User: The target is a bacterial CHAD domain-containing protein: MAKSPWQQVTDRFGSKEALVKELQGLVEKTDLFVKKFSEAKGLERVSNRKLLRLHRIAKEVQERFGSRAKLIDSILEIEKRAKDADYRKRFEKYTLGRLLDLHEAAERRVRRAEKRARPKA

The starting nanobody, numbered sequentially like the target, is: EVKLVESGGGLVQPGGSLRLSCAASGRLFIFQAMGWYRQTPGKQRDLVAGINQAENTKYGDSVKGRFTISRDNTKNTVYLQMNSLKPEDTAVYYCAAERFSRRLSFEFDYWGQGTQVTVSS

The two are predicted to dock like this:
């Protein structure tokens, strides 16, 4: 049986309060979350399932890209819009989860285009 | 077209050092990961080192502590500093790059032509 969100929080962090404190630290000390968004406010009232999701996406972005700014850089490079400052400003306003979704979508789009361009074996 | 070009190989005495470079050319965006593999005749390619956009690294067991991988995203270049070289490090070293995300899988999409490294008296 898969562990419940409560069990996962307890096993990995010791308590919900410990996980909330870690996420609040990420909000304060990194560029990962925009402080005015709901994903960065009221974390003590958020379900364990959502807290685990926020923690997972934060760690994934840190491990793969290093920062929110670098994640945005990567999206813009995939879309060949790296020099478009106005377009970039739109991405600076998205939640971290939305940015990760947009990165995945951009990669999928390019992968499909490259498959269509290959000669059929 | 993406092209990976290795340089810096050659002949060196045991205990010596070499620095390999790999530059990517063509229309490029930031690679998710870059790395080095090596191959001796009659054997499969072995991972030497990999590095992702966040500069997290992975090393083959036989090179840990002796080799250092680094990257310069502004030049789309990856480096391999090889110290304390041994005869068993003799191989063709291949640069590789991963364009799309694979969670530190190092399943590379692009390969260079290889550069010979020979460690001999």
């Amino acid at each position: 049986m898969a562990k419940s969100p409560w069990q996962q929080v307890t096993d990995r962090f010791g308590s919900k309060e410990a996980l909330v404190k870690e996420l609040q630290g990420l909000v304060e000390k990194t560029d990962l979350f925009v402080k005015k968004f709901s994903e960065a406010k009221g974390l003590e009232r958020v379900s364990n399932r959502k807290l685990l999701r926020l923690h997972r996406i934060a760690k994934e972005v840190q491990e793969r890209f290093g920062s929110r700014a670098k994640l945005i850089d990567s999206i813009l490079e995939i879309e060949k819009r790296a020099k478009d400052a106005d377009y970039r400003k739109r991405f600076e306003k998205y939640t971290l989860g939305r940015l990760l979704d947009l990165h995945e979508a951009a990669e999928r789009r390019v992968r499909r285009a490259e498959k269509r361009a290959r000669p059929k074996a | 077209e993406v092209k990976l070009v290795e340089s810096g190989g050659g002949l060196v005495q045991p205990g010596g050092s070499l620095r390999l470079s790999c530059a990517a050319s063509g229309r490029l965006f930031i690679f998710q990961a870059m790395g080095w593999y090596r191959q001796t005749p009659g054997k499969q390619r072995d991972l030497v080192a990999g590095i992702n956009q966040a500069e997290n690294t992975k090393y083959g067991d036989s090179v840990k502590g002796r080799f250092t991988i680094s990257r310069d995203n502004t030049k789309n270049t990856v480096y391999l500093q090889m110290n304390s070289l041994k005869p068993e490090d003799t191989a063709v070293y291949y640069c590789a790059a991963e364009r799309f995300s694979r969670r530190l899988s190092f399943e590379f999409d692009y390969w260079g032509q290889g550069t010979q490294v020979t460690v001999s008296s």

Advisor: Every structure and outcome here is a computed prediction, with no experimental confirmation.

User: The binder's Asn56 hydrogen-bonds to the backbone of target Glu63, while the binder's Glu107 has no steady contact. How does predicted affinity change with Asn56Arg/Glu107Asp?

Advisor: Predicted affinity holds about steady, so the starting design remains the template. Arg56 rests against Glu63, perhaps offsetting the lost hydrogen bond, and Asp107 finds no partner.

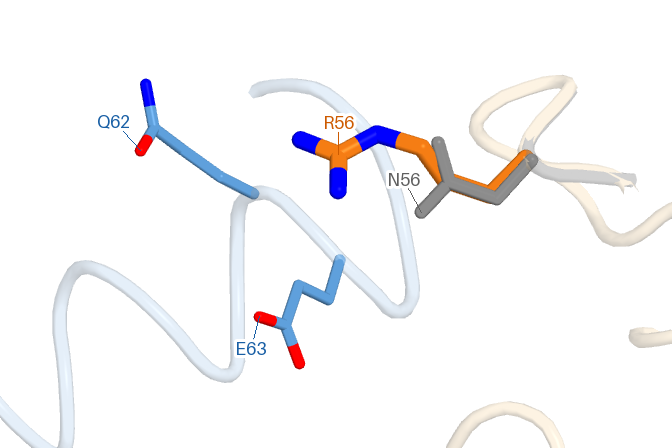
Asn56Arg beside target Gln62 and Glu63, with the old side chain gray, the new one orange and target residues blue. These views use one predicted model apiece and draw its polar contacts as dashes; the text follows the consensus of the predictions, so the two can differ.

User: Binder Gln53 lies against target Phe65. Up, down or flat: where does Gln53Leu/Asn56Arg take predicted binding?

Advisor: Flat, and the template stays. Leu53 meets Phe65 and Arg56 meets target Glu63, while binder Phe29 loses target Ile78. Leucine is more hydrophobic than glutamine but reaches no new partner.

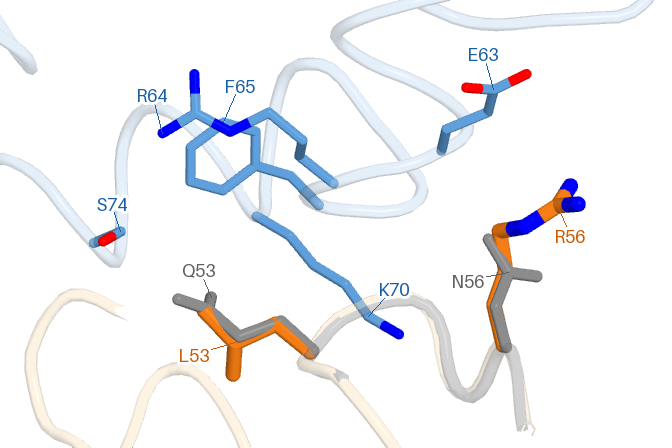
Gln53Leu/Asn56Arg near target Glu63 and Phe65.

User: Binder Glu98 has no steady target contact. Would Asn56Arg/Glu98Arg be predicted to bind more strongly or weakly?

Advisor: More strongly, by prediction, and this mutant becomes the template. Arg56 leans on target Glu63, and Arg98 has no lasting contact. Binder Arg27 no longer sits near target Lys80, possibly easing repulsion, and Phe29 again loses Ile78. Since Asn56Arg brings no gain in its earlier pairings, the charge reversal at 98 is the likelier cause, though it is not isolated.

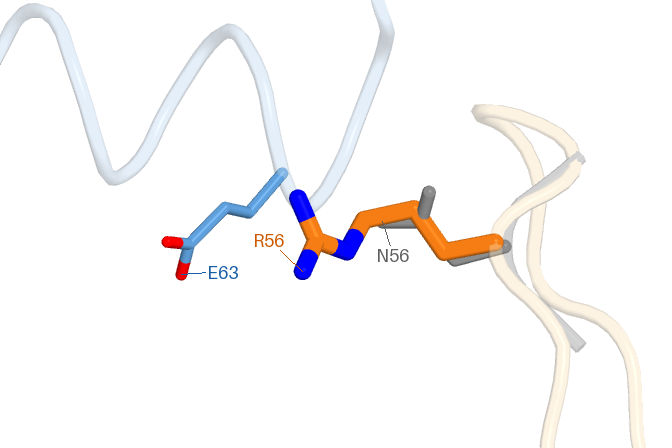
Asn56Arg beside target Glu63.

User: In this template, binder Gln53 still touches target Phe65 and binder Glu107 remains unengaged. What does Gln53Leu/Glu107Asp do to predicted affinity?

Advisor: Predicted affinity stays about level, and neither swap is kept. Leu53 takes over the same contact and Asp107 adds none.

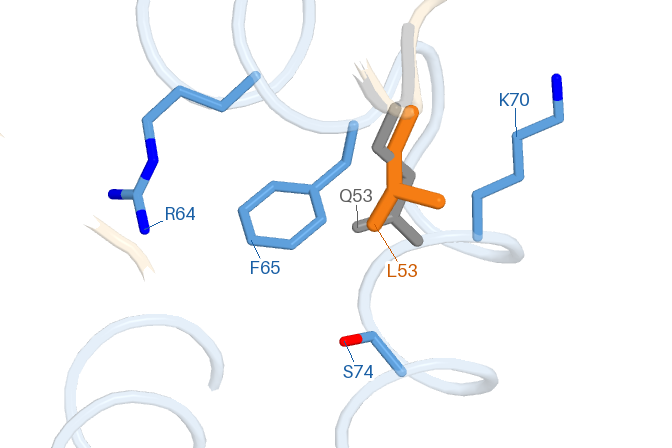
Gln53Leu near target Arg64, Phe65, Lys70 and Ser74.

User: Binder Asn52 hydrogen-bonds to the backbone of target Glu63, and binder Arg99 forms a salt bridge with target Glu114. Is predicted binding up, down or flat for Asn52Ile/Arg99Phe?

Advisor: Far down, so the template stands. The mutant cannot be placed reliably on the target. Neither hydrophobic side chain can make the original polar interaction, and either loss could be responsible.

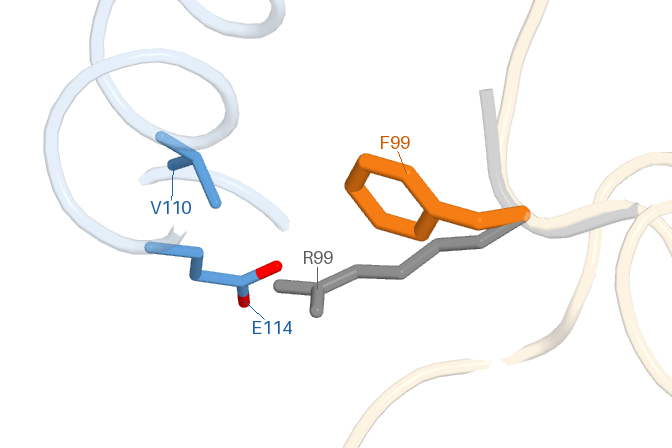
Arg99Phe, overlaid on the template's pose, near target Val110 and Glu114.

User: Binder Leu104 has no lasting contact, while Gln53 touches target Phe65. Would you expect Gln53Leu/Leu104Gly to be a stronger or weaker binder?

Advisor: Stronger in the prediction, making it the new template. Leu53 keeps the Phe65 contact, and binder Gln32 gains a hydrogen bond to target Ser74. Given the earlier flat results with Gln53Leu, glycine may be helping CDR3 settle, although the swaps arrive together.

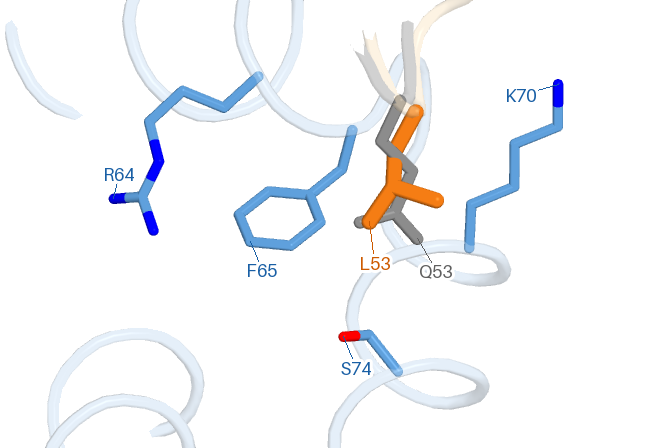
Gln53Leu among target Arg64, Phe65, Lys70 and Ser74.

User: Binder Gln32 now bonds to target Ser74, and binder Ser101 hydrogen-bonds to target Arg64 and Glu107. Describe the predicted effect of Gln32Pro/Ser101Arg.

Advisor: Predicted affinity falls sharply, and the template is unchanged. No dependable pose emerges. Proline may distort CDR1, or arginine may be repelled by target Arg64.

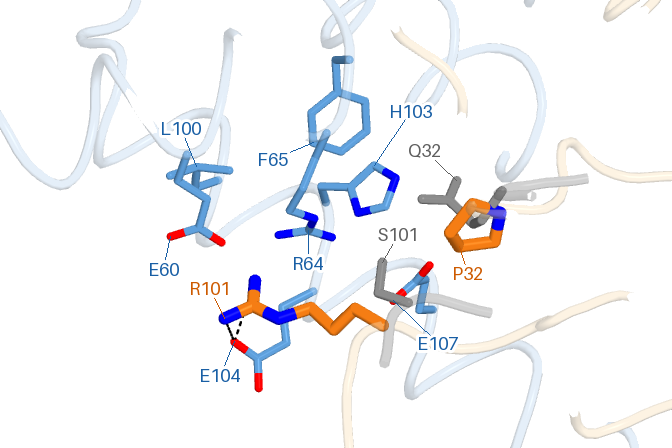
Gln32Pro/Ser101Arg near target Arg64, Phe65, His103 and Glu107.

User: Gln32Leu/Arg98Gly replaces the partner of target Ser74 and an arginine with no steady contact. Does predicted binding go up, down or stay flat?

Advisor: Steeply down, so both swaps are dropped. Neither new residue engages the target, and the binder shifts. Its Ala54 loses a backbone hydrogen bond to target Arg64, Phe100 leaves target Glu107, and Arg99 trades its salt bridge for a position near target Arg111. Binder Arg102 pairs with target Glu60 but also approaches Arg64. Lost contacts and neighboring positive charges probably outweigh that new bridge.

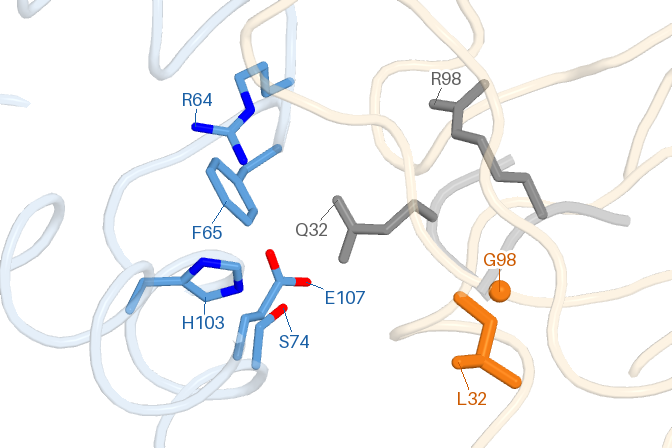
Gln32Leu/Arg98Gly near target Arg64, Ser74 and Glu107.

User: Binder Phe100 nestles against target Glu107, Val110 and Arg111. Is Gln32Asn/Phe100Tyr, which also shortens the partner of target Ser74, predicted to be stronger or weaker?

Advisor: Weaker, as modelled, and the template stays. Tyr100 keeps the packing and adds a hydrogen bond to target Glu114, but Asn32 misses Ser74 and only grazes target Arg64. Binder Ala54 and Ser101 lose bonds to target Arg64 and Glu107, respectively. Asparagine may be too short, though tyrosine could share the blame.

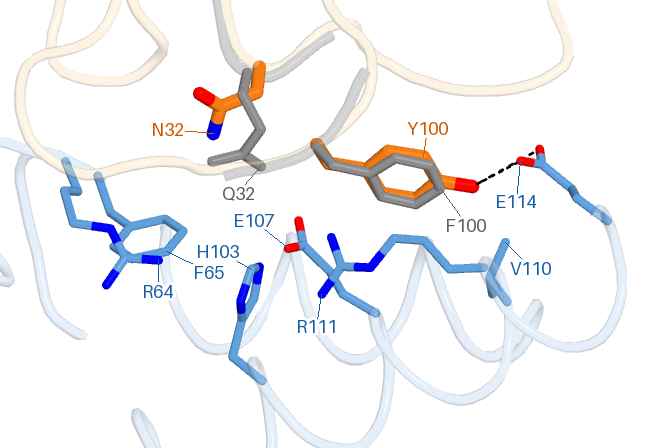
Gln32Asn/Phe100Tyr near target Arg64, Glu107, Val110, Arg111 and Glu114.

User: Binder Arg56 rests on target Glu63, and Gln32 bonds to target Ser74. Up, down or flat for Gln32Tyr/Arg56Asp?

Advisor: Predicted binding goes far down, leaving the template in place. With no trustworthy pose, the reasons are guesses: aspartate may repel Glu63, and tyrosine may not fit where glutamine does.

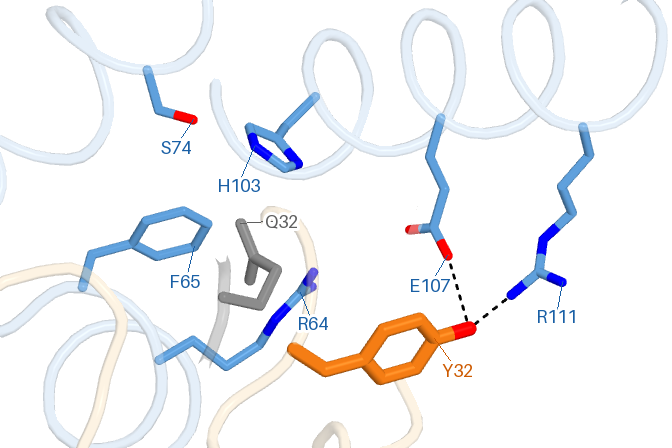
Gln32Tyr near target Arg64, Phe65 and Ser74.

User: Phe100Val/Ser101Met changes two binder residues that both contact target Glu107. Is the predicted result stronger or weaker?

Advisor: Much weaker, by prediction, and it is discarded. Its placement is uncertain. Valine offers less packing surface than a ring, and methionine lacks serine's hydroxyl, so both could loosen CDR3.

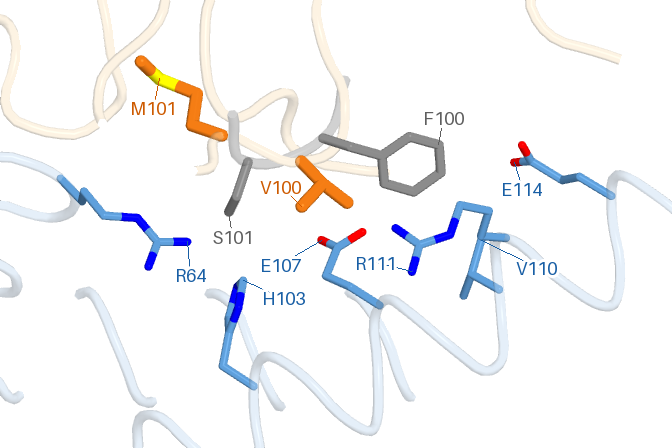
Phe100Val/Ser101Met near target Arg64, Glu107, Val110 and Arg111.

User: Binder Phe29 only brushes target Glu77, whereas Ser101 bonds to target Arg64 and Glu107. How does predicted affinity respond to Phe29Val/Ser101Asn?

Advisor: Predicted affinity falls, and the template holds. Val29 remains peripheral. Asn101 keeps the backbone bond to Glu107 but offers nothing in place of serine's side-chain bonds, which plausibly explains the decline.

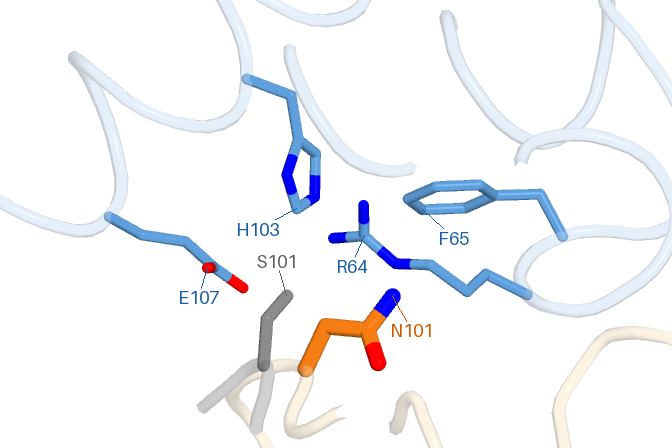
Ser101Asn near target Arg64, Phe65, His103 and Glu107.

User: Binder Phe100 lies across target Glu107, Val110 and Arg111, next to Ser101 and its hydrogen bonds. Is predicted binding up, down or flat with Phe100Ile/Ser101Asp?

Advisor: Far down, and neither swap is kept. Ile100 reaches only Glu107, and Asp101 makes no lasting contact, perhaps repelled by that glutamate. Binder Arg102 drifts near the similarly charged target Arg111, and binder Ala54 loses its backbone bond to target Arg64. Reduced packing and mismatched charge may both contribute.

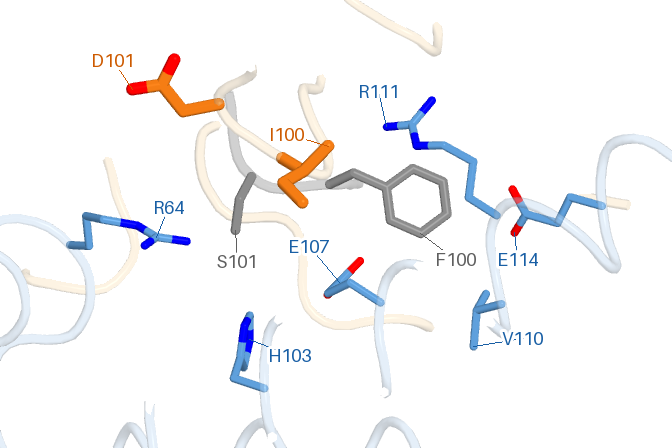
Phe100Ile/Ser101Asp near target Arg64, Glu107, Val110 and Arg111.

User: Phe29Val/Ser101Phe revisits the binder residue brushing target Glu77 and the serine bonded to target Arg64 and Glu107. Would you expect a stronger or weaker binder?

Advisor: Neither; predicted binding is comparable, so the template is retained. Val29 still skims Glu77, while Phe101 keeps the backbone bond and lies against Arg64. Binder Arg103 gains a salt bridge to target Glu60, though it nears Arg64, and binder Ala54 loses its backbone bond. This mutant differs from Phe29Val/Ser101Asn only at 101, suggesting that aromatic packing can help compensate for serine's lost bonds.

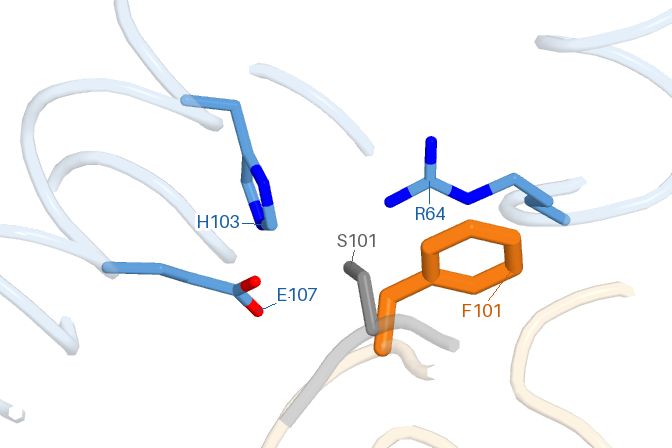
Ser101Phe near target Arg64, His103 and Glu107.

User: Binder Leu53 touches target Phe65, and binder Glu55 has no steady partner. How does predicted affinity change with Leu53Trp/Glu55Asp?

Advisor: Predicted affinity rises, and this becomes the template. Trp53 spreads over target Phe65, Lys70, Asp73 and Ser74 and forms hydrogen bonds with Lys70, while Asp55 makes a salt bridge to that lysine. Binder Ser101 now touches Phe65 but loses its side-chain bond to target Glu107, and binder Ala54 loses its backbone bond. The broad ring and the charge pair together probably outweigh those losses.

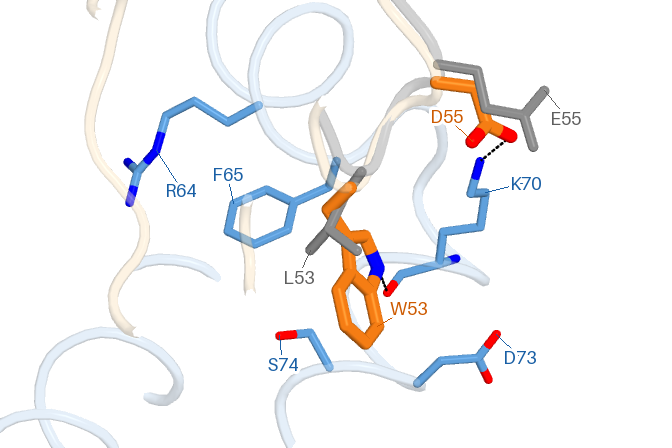
Leu53Trp/Glu55Asp near target Phe65, Lys70, Asp73 and Ser74.

User: Binder Phe100 still covers target Glu107, Val110 and Arg111, and binder Ser101 contacts target Arg64, Phe65 and Glu107. Up, down or flat for Phe100Val/Ser101Lys?

Advisor: Predicted binding goes sharply down, and the template stands. No reliable pose is available to explain it. Valine may pack too little, and lysine would bring a positive charge toward target Arg64.

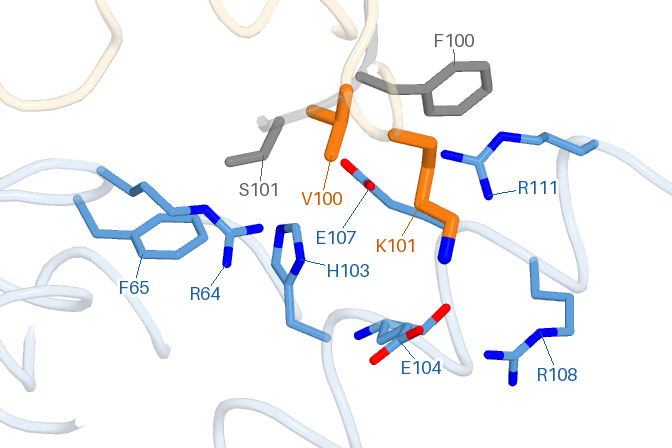
Phe100Val/Ser101Lys, overlaid on the template's pose, near target Arg64, Phe65, Glu107 and Arg111.

User: Which design comes out best overall?

Advisor: The best carries Gln53Trp/Glu55Asp/Asn56Arg/Glu98Arg/Leu104Gly: EVKLVESGGGLVQPGGSLRLSCAASGRLFIFQAMGWYRQTPGKQRDLVAGINWADRTKYGDSVKGRFTISRDNTKNTVYLQMNSLKPEDTAVYYCAARRFSRRGSFEFDYWGQGTQVTVSS

Its predicted binding is far better than the starting design's, with moderate confidence in the modelled interface.

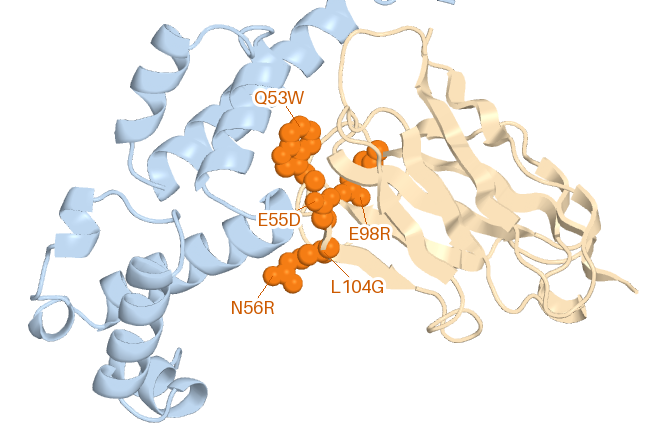
The final complex, with the target pale blue, the binder pale orange and side chains that differ from the start as orange spheres.

User: What does this target want from a binder?

Advisor: The predictions favor aromatic packing on its helices, flanked by complementary charges. In CDR2, that means tryptophan at 53 over target Phe65 and Lys70, with aspartate at 55 pairing with the lysine, while asparagine at 52 and arginine at 56 engage target Glu63. In CDR3, it means phenylalanine at 100 across target Glu107, Val110 and Arg111, and arginines at 99 and 103 facing target Glu114 and Glu60. Glutamine suits position 32, reaching target Ser74, and serine suits 101, where phenylalanine also appears tolerated. Binder Arg98 and Gly104 accompany gains without steady contacts of their own.

Although paired swaps blur individual blame, the predictions argue against replacing binder Gln32, putting smaller aliphatic residues at 100 or either charge at 101, making 56 acidic, or making both 52 and 99 hydrophobic.